Mutations in an antibody Fv against a DUF465 protein

The target was a DUF465 domain-containing protein from Rhodocyclales.

Target sequence: MSDMFEEAINLRHRLDVLRAEHRELDNAISRLSCAPDEDELAMRRLKKRKLIVRDRITLIERVLRPESPA

Starting Fv, numbered sequentially along each chain: VH: QVHLVQSGSELKKPGASVKVSCKASGYTSTDLMIKWVRQAPGQGLEWMGWIIPALGAIAYAQGFTGRFVFSLDTSVDTAFLEISSLKTEDTGIYYCATDEYKEVSDDPYDDEIYVVWGRGTLVTVSS VL: QSVLTQPPSASGTPGQSVNISCSGSSSNIADSYFYWYQQLPGTAPKLLIYRNNKRPSGVPDRFSGSKSDTSASLAISGLRSEDEADYYCATVDSITKDQLFGGGTKLTVL

Predicted structure:
């Protein structure tokens, strides 16, 4: 079993975890934006985390694509 | 735009070690994926593997799982390839490369891809 | 292990067209994109074609790529003396994730 194959399995597991986190962040942002007295600082923190998670997802997806050398 | 600046040529004896550097300039993110490629004299290109520091992910191609170590120093945005117990067959040019992506539509498979290569580092191992 | 096979050499005269083939040994690469690299003497490789048939900015349209199943072809029309170089195809085995280079083709422009 190649090192590339084993690392791809590890990255797919991490991708699943990150996708779940991204969905949770989306839900939290939506709920906070609908609140009468939304906390602007909390909203900024959630949006910042969501961008970080999205960027990580994109990076892993590029590694796992069946294309080279991307 | 990213540029990859590689360290200068190395002349080594068998059994020594060498550490080749690849500095990313014009790019300060830890999201880089650095790929390493070897080219022996008069031969073709060989993928050695890659490192993605932001993910703590490293993978070595078949045949490169022993004496070859990839690392990154994020304080200076520099990737390293270290080769220990050098052999004469390690003689060759060692390249680092990374990809850049440019979004052109809502479909990420439409992204334009640019591959940025360093100039290469010649490592000569002779007795 | 999947293998990409290229002819070791190709030749043509200025103004002619040439095709460089790249044959894959395994169905594992049927769903993978092919890439082509040009390596001029004494220089680093340069991406010429990505995702089977796309050109990065700055690559002339006389370079084109195609794919059929597990094989790929690079076509160069209107050959120029500066096209004299080594050409490498590349892809990924979609199952093992091994990155692959073809053995390279030395193009001579006579």
């Amino acid at each position: 079993m190649s090192d590339m194959f084993e690392e791809a399995i590890n990255l797919r597991h991490r991708l699943d975890v990150l996708r779940a986190e991204h969905r949770e962040l989306d839900n939290a942002i939506s709920r906070l934006s609908c609140a009468p007295d939304e906390d602007e600082l909390a909203m900024r923190r959630l949006k910042k985390r969501k961008l970080i998670v999205r960027d990580r997802i994109t990076l892993i997806e590029r590694v796992l694509r069946p294309e080279s050398p991307a | 735009q990213v540029h990859l600046v590689q360290s200068g040529s190395e002349l080594k004896k068998p059994g020594a070690s060498v550490k080749v550097s690849c500095k990313a300039s014009g790019y300060t993110s830890t999201d880089l994926m650095i790929k390493w490629v070897r080219q022996a004299p008069g031969q073709g290109l060989e993928w050695m593997g890659w490192i993605i520091p932001a993910l703590g992910a490293i993978a070595y191609a078949q045949g490169f799982t022993g004496r070859f170590v990839f690392s990154l120093d994020t304080s200076v945005d520099t990737a390293f390839l270290e080769i220990s117990s050098l052999k004469t067959e390690d003689t060759g040019i060692y390249y680092c490369a990374t990809d850049e992506y440019k979004e052109v539509s809502d479909d990420p498979y439409d992204d334009e891809i640019y591959v940025v290569w360093g100039r290469g580092t010649l490592v000569t191992v002779s007795s | 292990q999947s293998v990409l096979t290229q002819p070791p050499s190709a030749s043509g005269t200025p103004g002619q067209s040439v095709n460089i083939s790249c044959s894959g040994s395994s169905s594992n690469i049927a769903d993978s994109y092919f890439y082509w690299y040009q390596q001029l003497p004494g220089t680093a490789p340069k991406l010429l074609i990505y995702r089977n048939n796309k050109r990065p900015s700055g690559v002339p349209d006389r370079f084109s790529g195609s794919k059929s199943d597990t094989s790929a072809s690079l076509a160069i029309s209107g050959l120029r003396s500066e096209d004299e170089a080594d050409y490498y195809c590349a892809t990924v085995d979609s199952i093992t994730k091994d990155q692959l280079f073809g053995g390279g083709t030395k193009l001579t422009v006579l």

Every structure and outcome here was a computed prediction about the interface, and none was measured at the bench.

Mutant 1. The combination of VH p.Asp31Ile, p.Lys35Val and p.Pro108Glu was expected to weaken binding relative to the starting design, the initial reference. VH Asp31 had sat near the like-charged target Asp55, VH Lys35 had hydrogen-bonded to the backbone of target Pro69, and VH Pro108 had grazed target Arg65. The mutant could not be placed reliably, so any relief of repulsion may have been outweighed by the other changes.

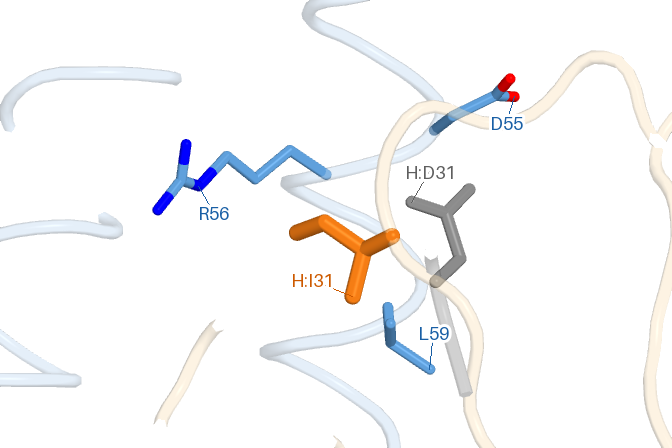
VH p.Asp31Ile near target Asp55, Arg56 and Leu59, with the old side chain gray, the new one orange and target residues blue. Here and below, any dashes link polar atoms that lie close in one sampled model; the text follows the consensus of the predictions, so the two can differ.

Mutant 2. When VH p.Asp111Gly was applied, contact with the target was predicted to weaken. This CDR-H3 aspartate had no steady partner on the target, so contacts did not explain why the pose became uncertain. Glycine may have loosened the loop.

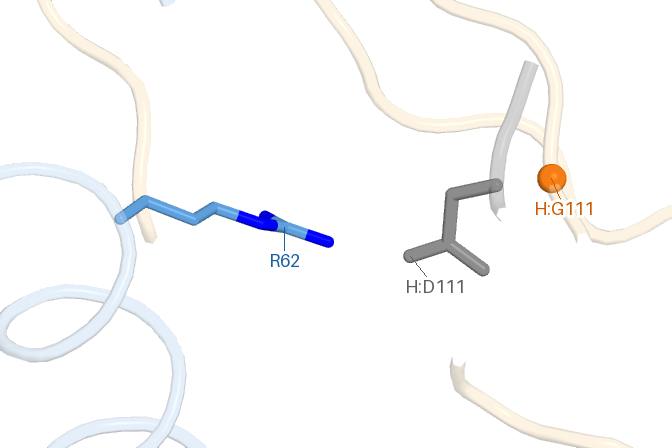
VH p.Asp111Gly laid onto the reference pose, with target Arg62.

Mutant 3. My guess from the prediction was that VH p.Asp111Leu weakened binding. Again no dependable pose emerged. Since leucine fared like glycine, flexibility alone seemed an insufficient explanation, and the aspartate itself may have supported the loop's shape.

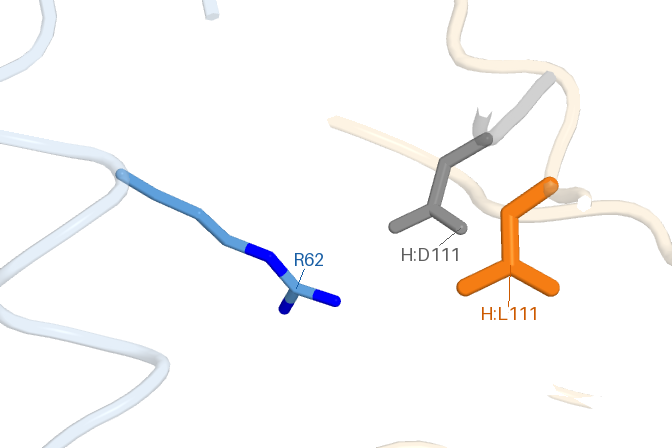
VH p.Asp111Leu laid onto the reference pose, with target Arg62.

Mutant 4. Pairing VH p.Tyr101Asn with p.Asp111Tyr was expected to weaken binding. The ring of VH Tyr101 had rested against target Arg62, offering a broad surface that asparagine lacks. The complex became ill defined, but losing VH Asp111 could have sufficed for that.

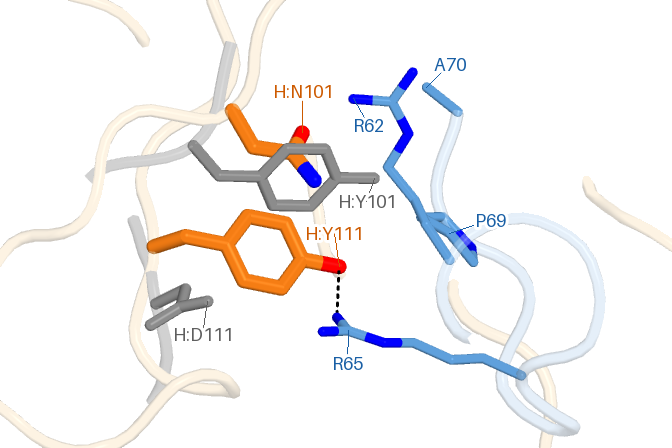
VH p.Asp111Tyr and p.Tyr101Asn with target Arg62, Arg65, Pro69 and Ala70.

Mutant 5. With VH p.Lys35Asn applied, the modelled hold on the target weakened. The CDR-H1 lysine had donated a hydrogen bond to the backbone of Pro69 in the target's C-terminal tail. The mutant had no settled pose, perhaps because asparagine was too short to reach that backbone.

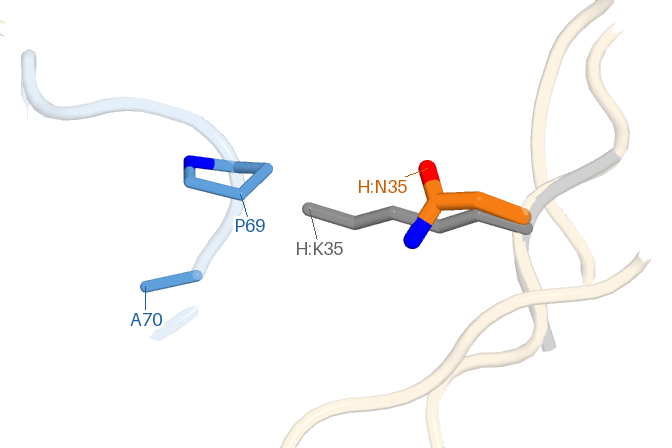
VH p.Lys35Asn laid onto the reference pose, with target Pro69 and Ala70.

Mutant 6. My reading was that VH p.Asp99Leu and p.Tyr101Leu with VL p.Thr96Ile weakened predicted binding. VH Asp99 had brushed target Pro69 and Ala70, VH Tyr101 had covered target Arg62, and VL Thr96 had shared a main-chain hydrogen bond with target Phe5. No trustworthy arrangement emerged, and the effects could not be separated.

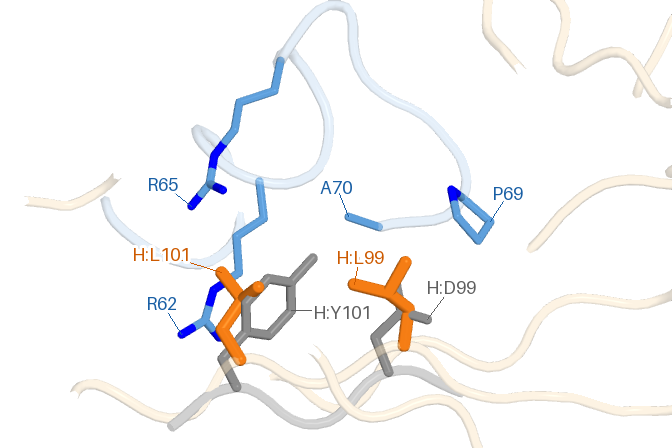
VH p.Tyr101Leu and p.Asp99Leu laid onto the reference pose, with target Arg62, Arg65, Pro69 and Ala70.

Mutant 7. VH p.Ile52Leu was expected to weaken binding. The CDR-H2 isoleucine had lain against Leu59 and Val63 on the target helix, whereas the leucine mutant could not be positioned with confidence. The residues are isomers, so I inferred that branching mattered here, beyond simple hydrophobicity.

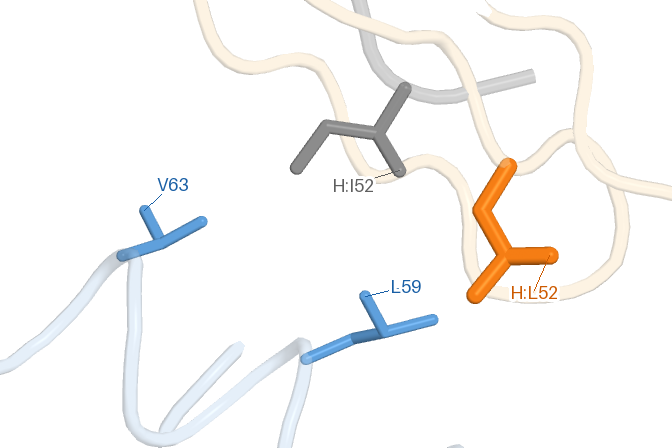
VH p.Ile52Leu with target Leu59 and Val63.

Mutant 8. When VL p.Tyr35Gln, p.Val92Lys and p.Lys97Ile were applied, predicted binding strengthened greatly, and this mutant became the reference. VL Tyr35 had engaged target Glu67 and Pro69, while the glutamine lay against target Ala70. VL Val92 had rested on target Pro66, Glu67 and Ser68, while the lysine hydrogen-bonded to the backbone of target Arg62, Val63 and Arg65. That looked like a helix cap, since the carbonyls exposed at a helix's C-terminal end suit a positive charge. VL Ile97 kept the old lysine's contacts with target Met4 and Ala8 and added target Leu64. Elsewhere, hydrogen bonds appeared from VH Tyr109 to target Arg65 and from the VL Ser94 backbone to target Arg12. No single mutation could take the credit.

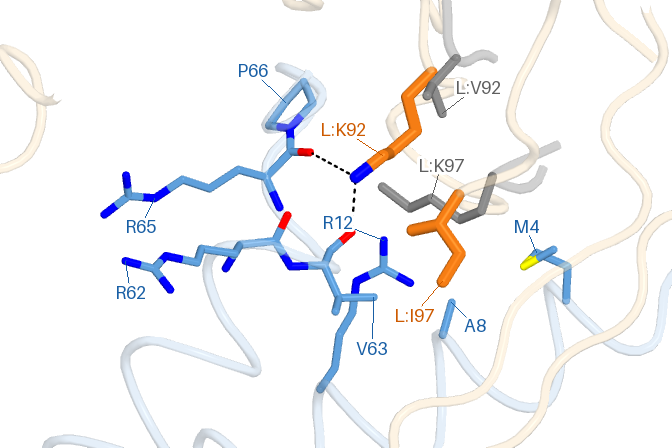
VL p.Lys97Ile and p.Val92Lys with target Met4, Ala8, Arg12, Arg62, Val63, Arg65 and Pro66.

Mutant 9. My guess was that VH p.Met33Ile left predicted binding about unchanged. Isoleucine retained methionine's contact with target Val63 and also reached target Leu59. Either side chain seemed to suit this apolar patch, and the reference stayed as it was.

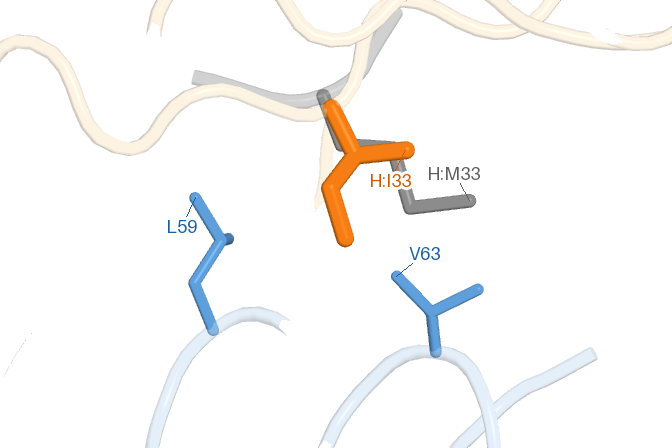
VH p.Met33Ile with target Leu59 and Val63.

Mutant 10. VH p.Asp31Leu with VL p.Tyr33Asp was expected to weaken binding severely. In the reference, VH Asp31 now touched target Leu59 and formed a salt bridge with target Arg62, while VL Tyr33 lay against target Glu67. The mutant lacked a credible pose. Both the lost salt bridge and a new carboxylate beside target Glu67 were possible causes.

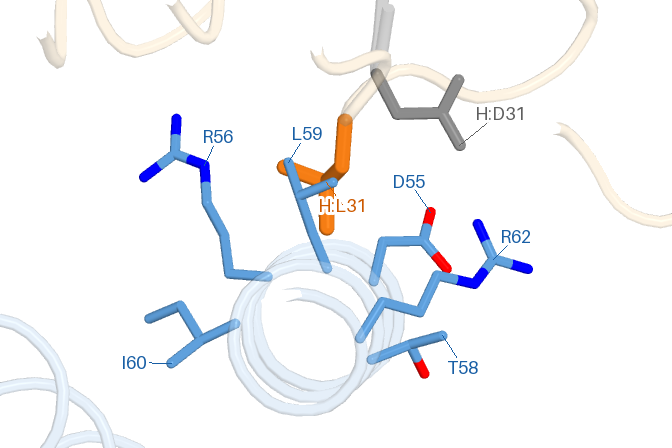
VH p.Asp31Leu laid onto the reference pose, with target Asp55, Thr58, Leu59 and Arg62.

Mutant 11. When VH p.Tyr101Arg was applied with VL p.Tyr33Ser and p.Ile97Arg, modelled binding fell sharply. The mutations removed the rings lying against target Arg62 and Glu67, along with the isoleucine among target Met4, Ala8 and Leu64. Placement became unreliable, plausibly from lost packing, repulsion by target Arg62, or a charge in that apolar patch.

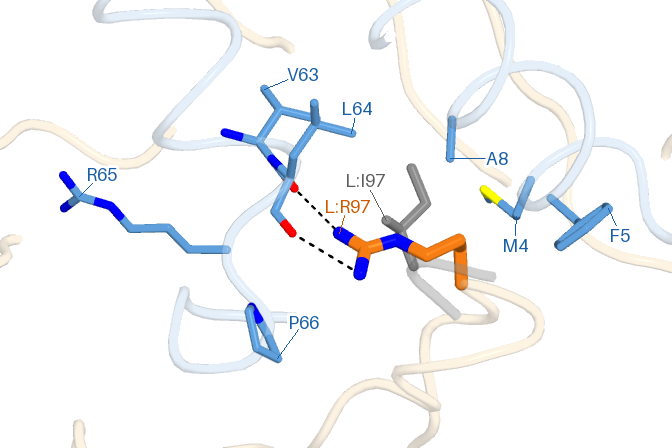
VL p.Ile97Arg with target Met4, Phe5, Ala8, Val63 and Leu64.

Mutant 12. My reading was that VL p.Thr96Glu with p.Ile97Gly greatly weakened predicted binding. VL Glu96 traded threonine's packing against target Phe5 for backbone hydrogen bonds with target Ser2 and Phe5. VL Gly97 only skimmed target Met4 and gave up target Ala8 and Leu64, and VL Lys92 lost its bond to target Arg62. The new polar contacts apparently could not repay the missing hydrophobic bulk, although neither mutation was tested alone.

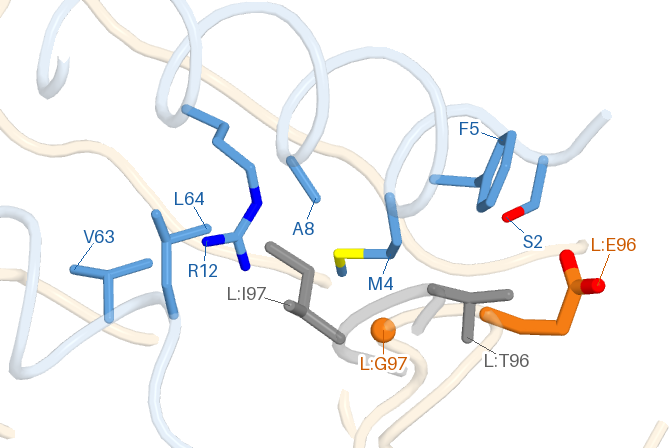
VL p.Ile97Gly and p.Thr96Glu with target Ser2, Met4, Phe5, Ala8 and Leu64.

Mutant 13. VH p.Asp31Leu with p.Met33Ile was expected to improve binding, and both were carried into the new reference. VH Leu31 gave up the salt bridge to target Arg62 and lay against target Asp55 and Leu59, while VH residue 33 shifted from target Val63 to Leu59. VH Trp47 also gained contact with target Ala70. Because VH p.Met33Ile alone had been neutral, the leucine probably made the difference, at least in this pairing, by extending apolar cover over the helix. That cast suspicion on VL p.Tyr33Asp in mutant 10.

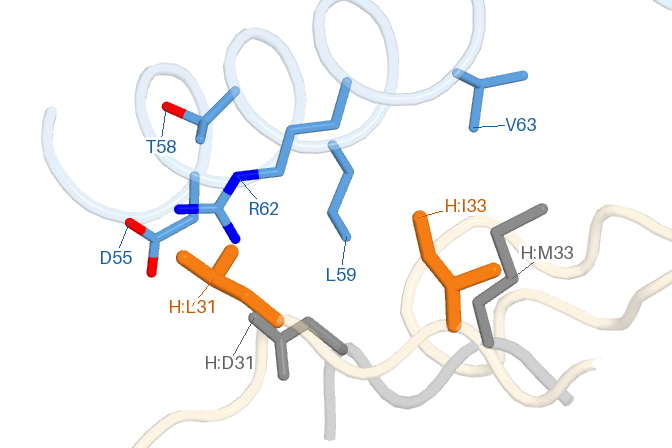
VH p.Asp31Leu and p.Met33Ile with target Asp55, Thr58, Leu59, Arg62 and Val63.

Mutant 14. With VH p.Leu55Val and VL p.Thr96Ile applied, predicted binding weakened greatly. VH Val55 kept leucine's backbone hydrogen bond to target Arg14 and its contacts with target Arg56 and Ile60, but fell short of target Leu59. VL Ile96 met target Phe5 as threonine had. At the target's tail, Ala70 lost its bond to VH Lys35 and its contact with VH Trp47. The whole interface may have shifted, and either mutation could have been responsible.

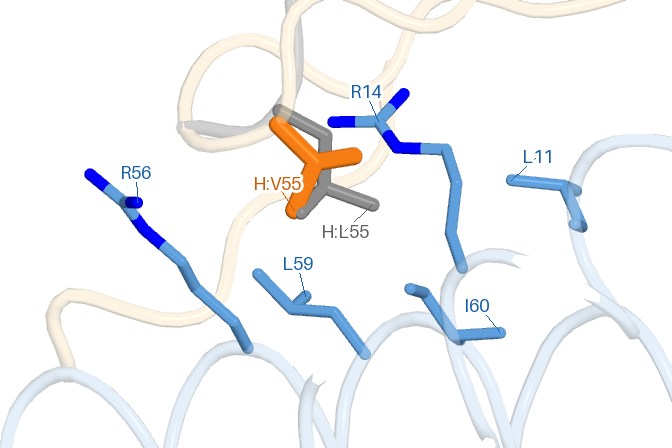
VH p.Leu55Val with target Leu11, Arg14, Arg56, Leu59 and Ile60.

Mutant 15. My guess was that VH p.Tyr109Phe with VL p.Thr91Ile left modelled binding far weaker. VH Tyr109 had lain along target Arg65 and Glu67 and hydrogen-bonded to the arginine, while VL Thr91 had scarcely reached target Ala70. The pose became doubtful, perhaps through loss of the tyrosine hydroxyl or crowding by the larger isoleucine.

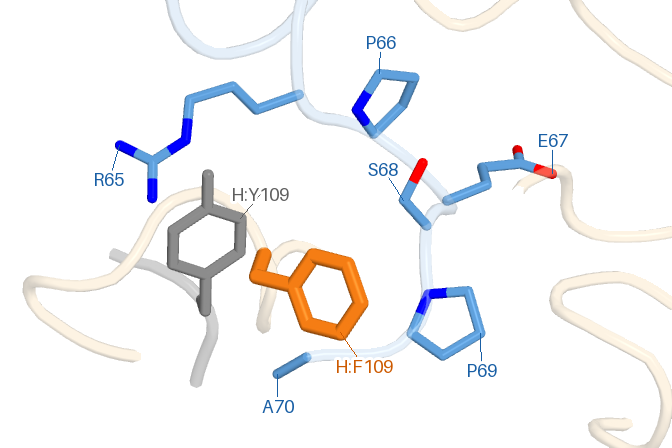
VH p.Tyr109Phe with target Arg65 through Ala70.

Mutant 16. VH p.Leu55Gly with VL p.Tyr33Asp and p.Lys92Gly was expected to weaken binding drastically. These removed the leucine against target Arg56, Leu59 and Ile60, replaced the ring beside target Glu67 with a like charge, and took away the lysine at the helix end. No convincing complex remained, and any of these changes might have accounted for it.

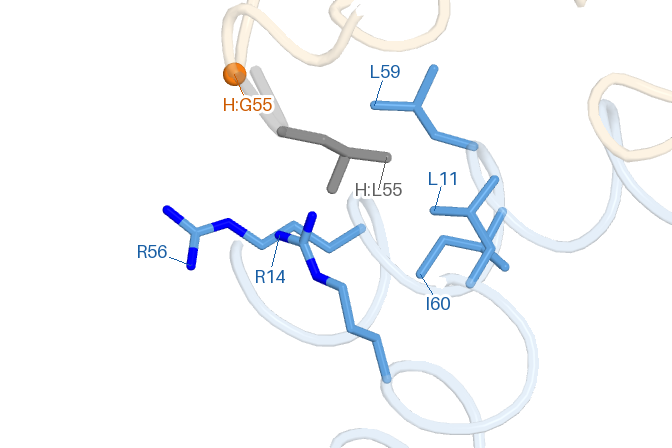
VH p.Leu55Gly laid onto the reference pose, with target Leu11, Arg14, Arg56, Leu59 and Ile60.

Mutant 17. When VL p.Ile97Tyr was applied, contact with the target was predicted to strengthen, and the mutation was kept. Tyrosine preserved isoleucine's packing against target Ala8 and Leu64, let go of target Met4, and added a hydrogen bond to target Arg12. Neighbouring VL Thr96 exchanged packing against target Phe5 for a main-chain hydrogen bond with it. A ring with a polar tip seemed well matched to an apolar patch edged by arginine.

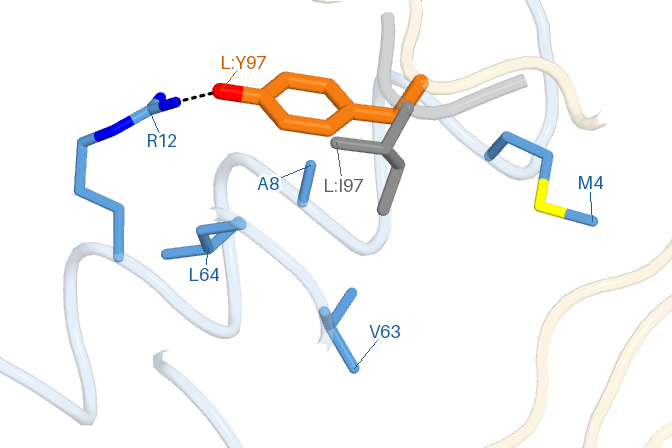
VL p.Ile97Tyr with target Met4, Ala8, Arg12, Val63 and Leu64.

Mutant 17 was the best design overall, with a confidently modelled interface and far better predicted binding than the start. Relative to the starting sequence, it carried VH p.Asp31Leu and p.Met33Ile and VL p.Tyr35Gln, p.Val92Lys and p.Lys97Tyr.

Final Fv: VH: QVHLVQSGSELKKPGASVKVSCKASGYTSTLLIIKWVRQAPGQGLEWMGWIIPALGAIAYAQGFTGRFVFSLDTSVDTAFLEISSLKTEDTGIYYCATDEYKEVSDDPYDDEIYVVWGRGTLVTVSS VL: QSVLTQPPSASGTPGQSVNISCSGSSSNIADSYFQWYQQLPGTAPKLLIYRNNKRPSGVPDRFSGSKSDTSASLAISGLRSEDEADYYCATKDSITYDQLFGGGTKLTVL

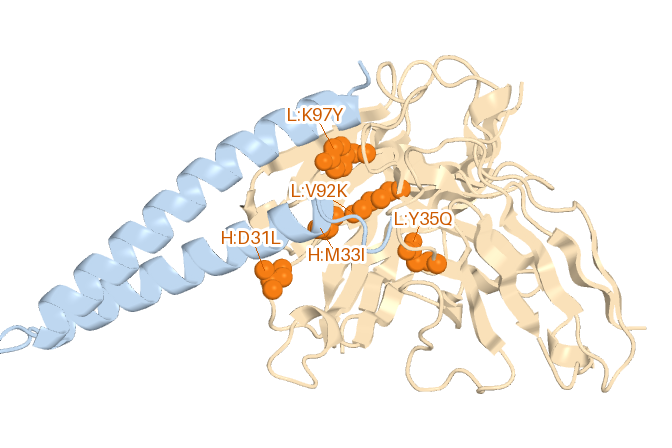
The whole final complex, with the target pale blue, the binder pale orange and side chains that differ from the start as orange spheres.

The predictions favored aliphatic cover around target Leu59, supplied by VH Leu31, Ile33, Ile52 and Leu55, with VH Trp50 spanning target Met4, Glu7, Leu11 and Val63. At VL 97 they favored uncharged bulk against target Ala8 and Leu64, preferably a tyrosine that also reached target Arg12. The preferred design held the target's helix end and tail through hydrogen-bond donors at VL Lys92, VL Gln35 and VH Lys35, and laid VH Tyr101, VH Tyr109 and VL Tyr33 against target Arg62, Arg65 and Glu67.

Single mutations argued against shortening VH Lys35, changing the branching of VH Ile52, or replacing VH Asp111, despite its lack of steady contact. Less certainly, because the mutations came in groups, the predictions disfavored trimming VH Leu55, replacing the interface tyrosines, putting an acid beside target Glu67, and placing glycine or arginine at VL 97.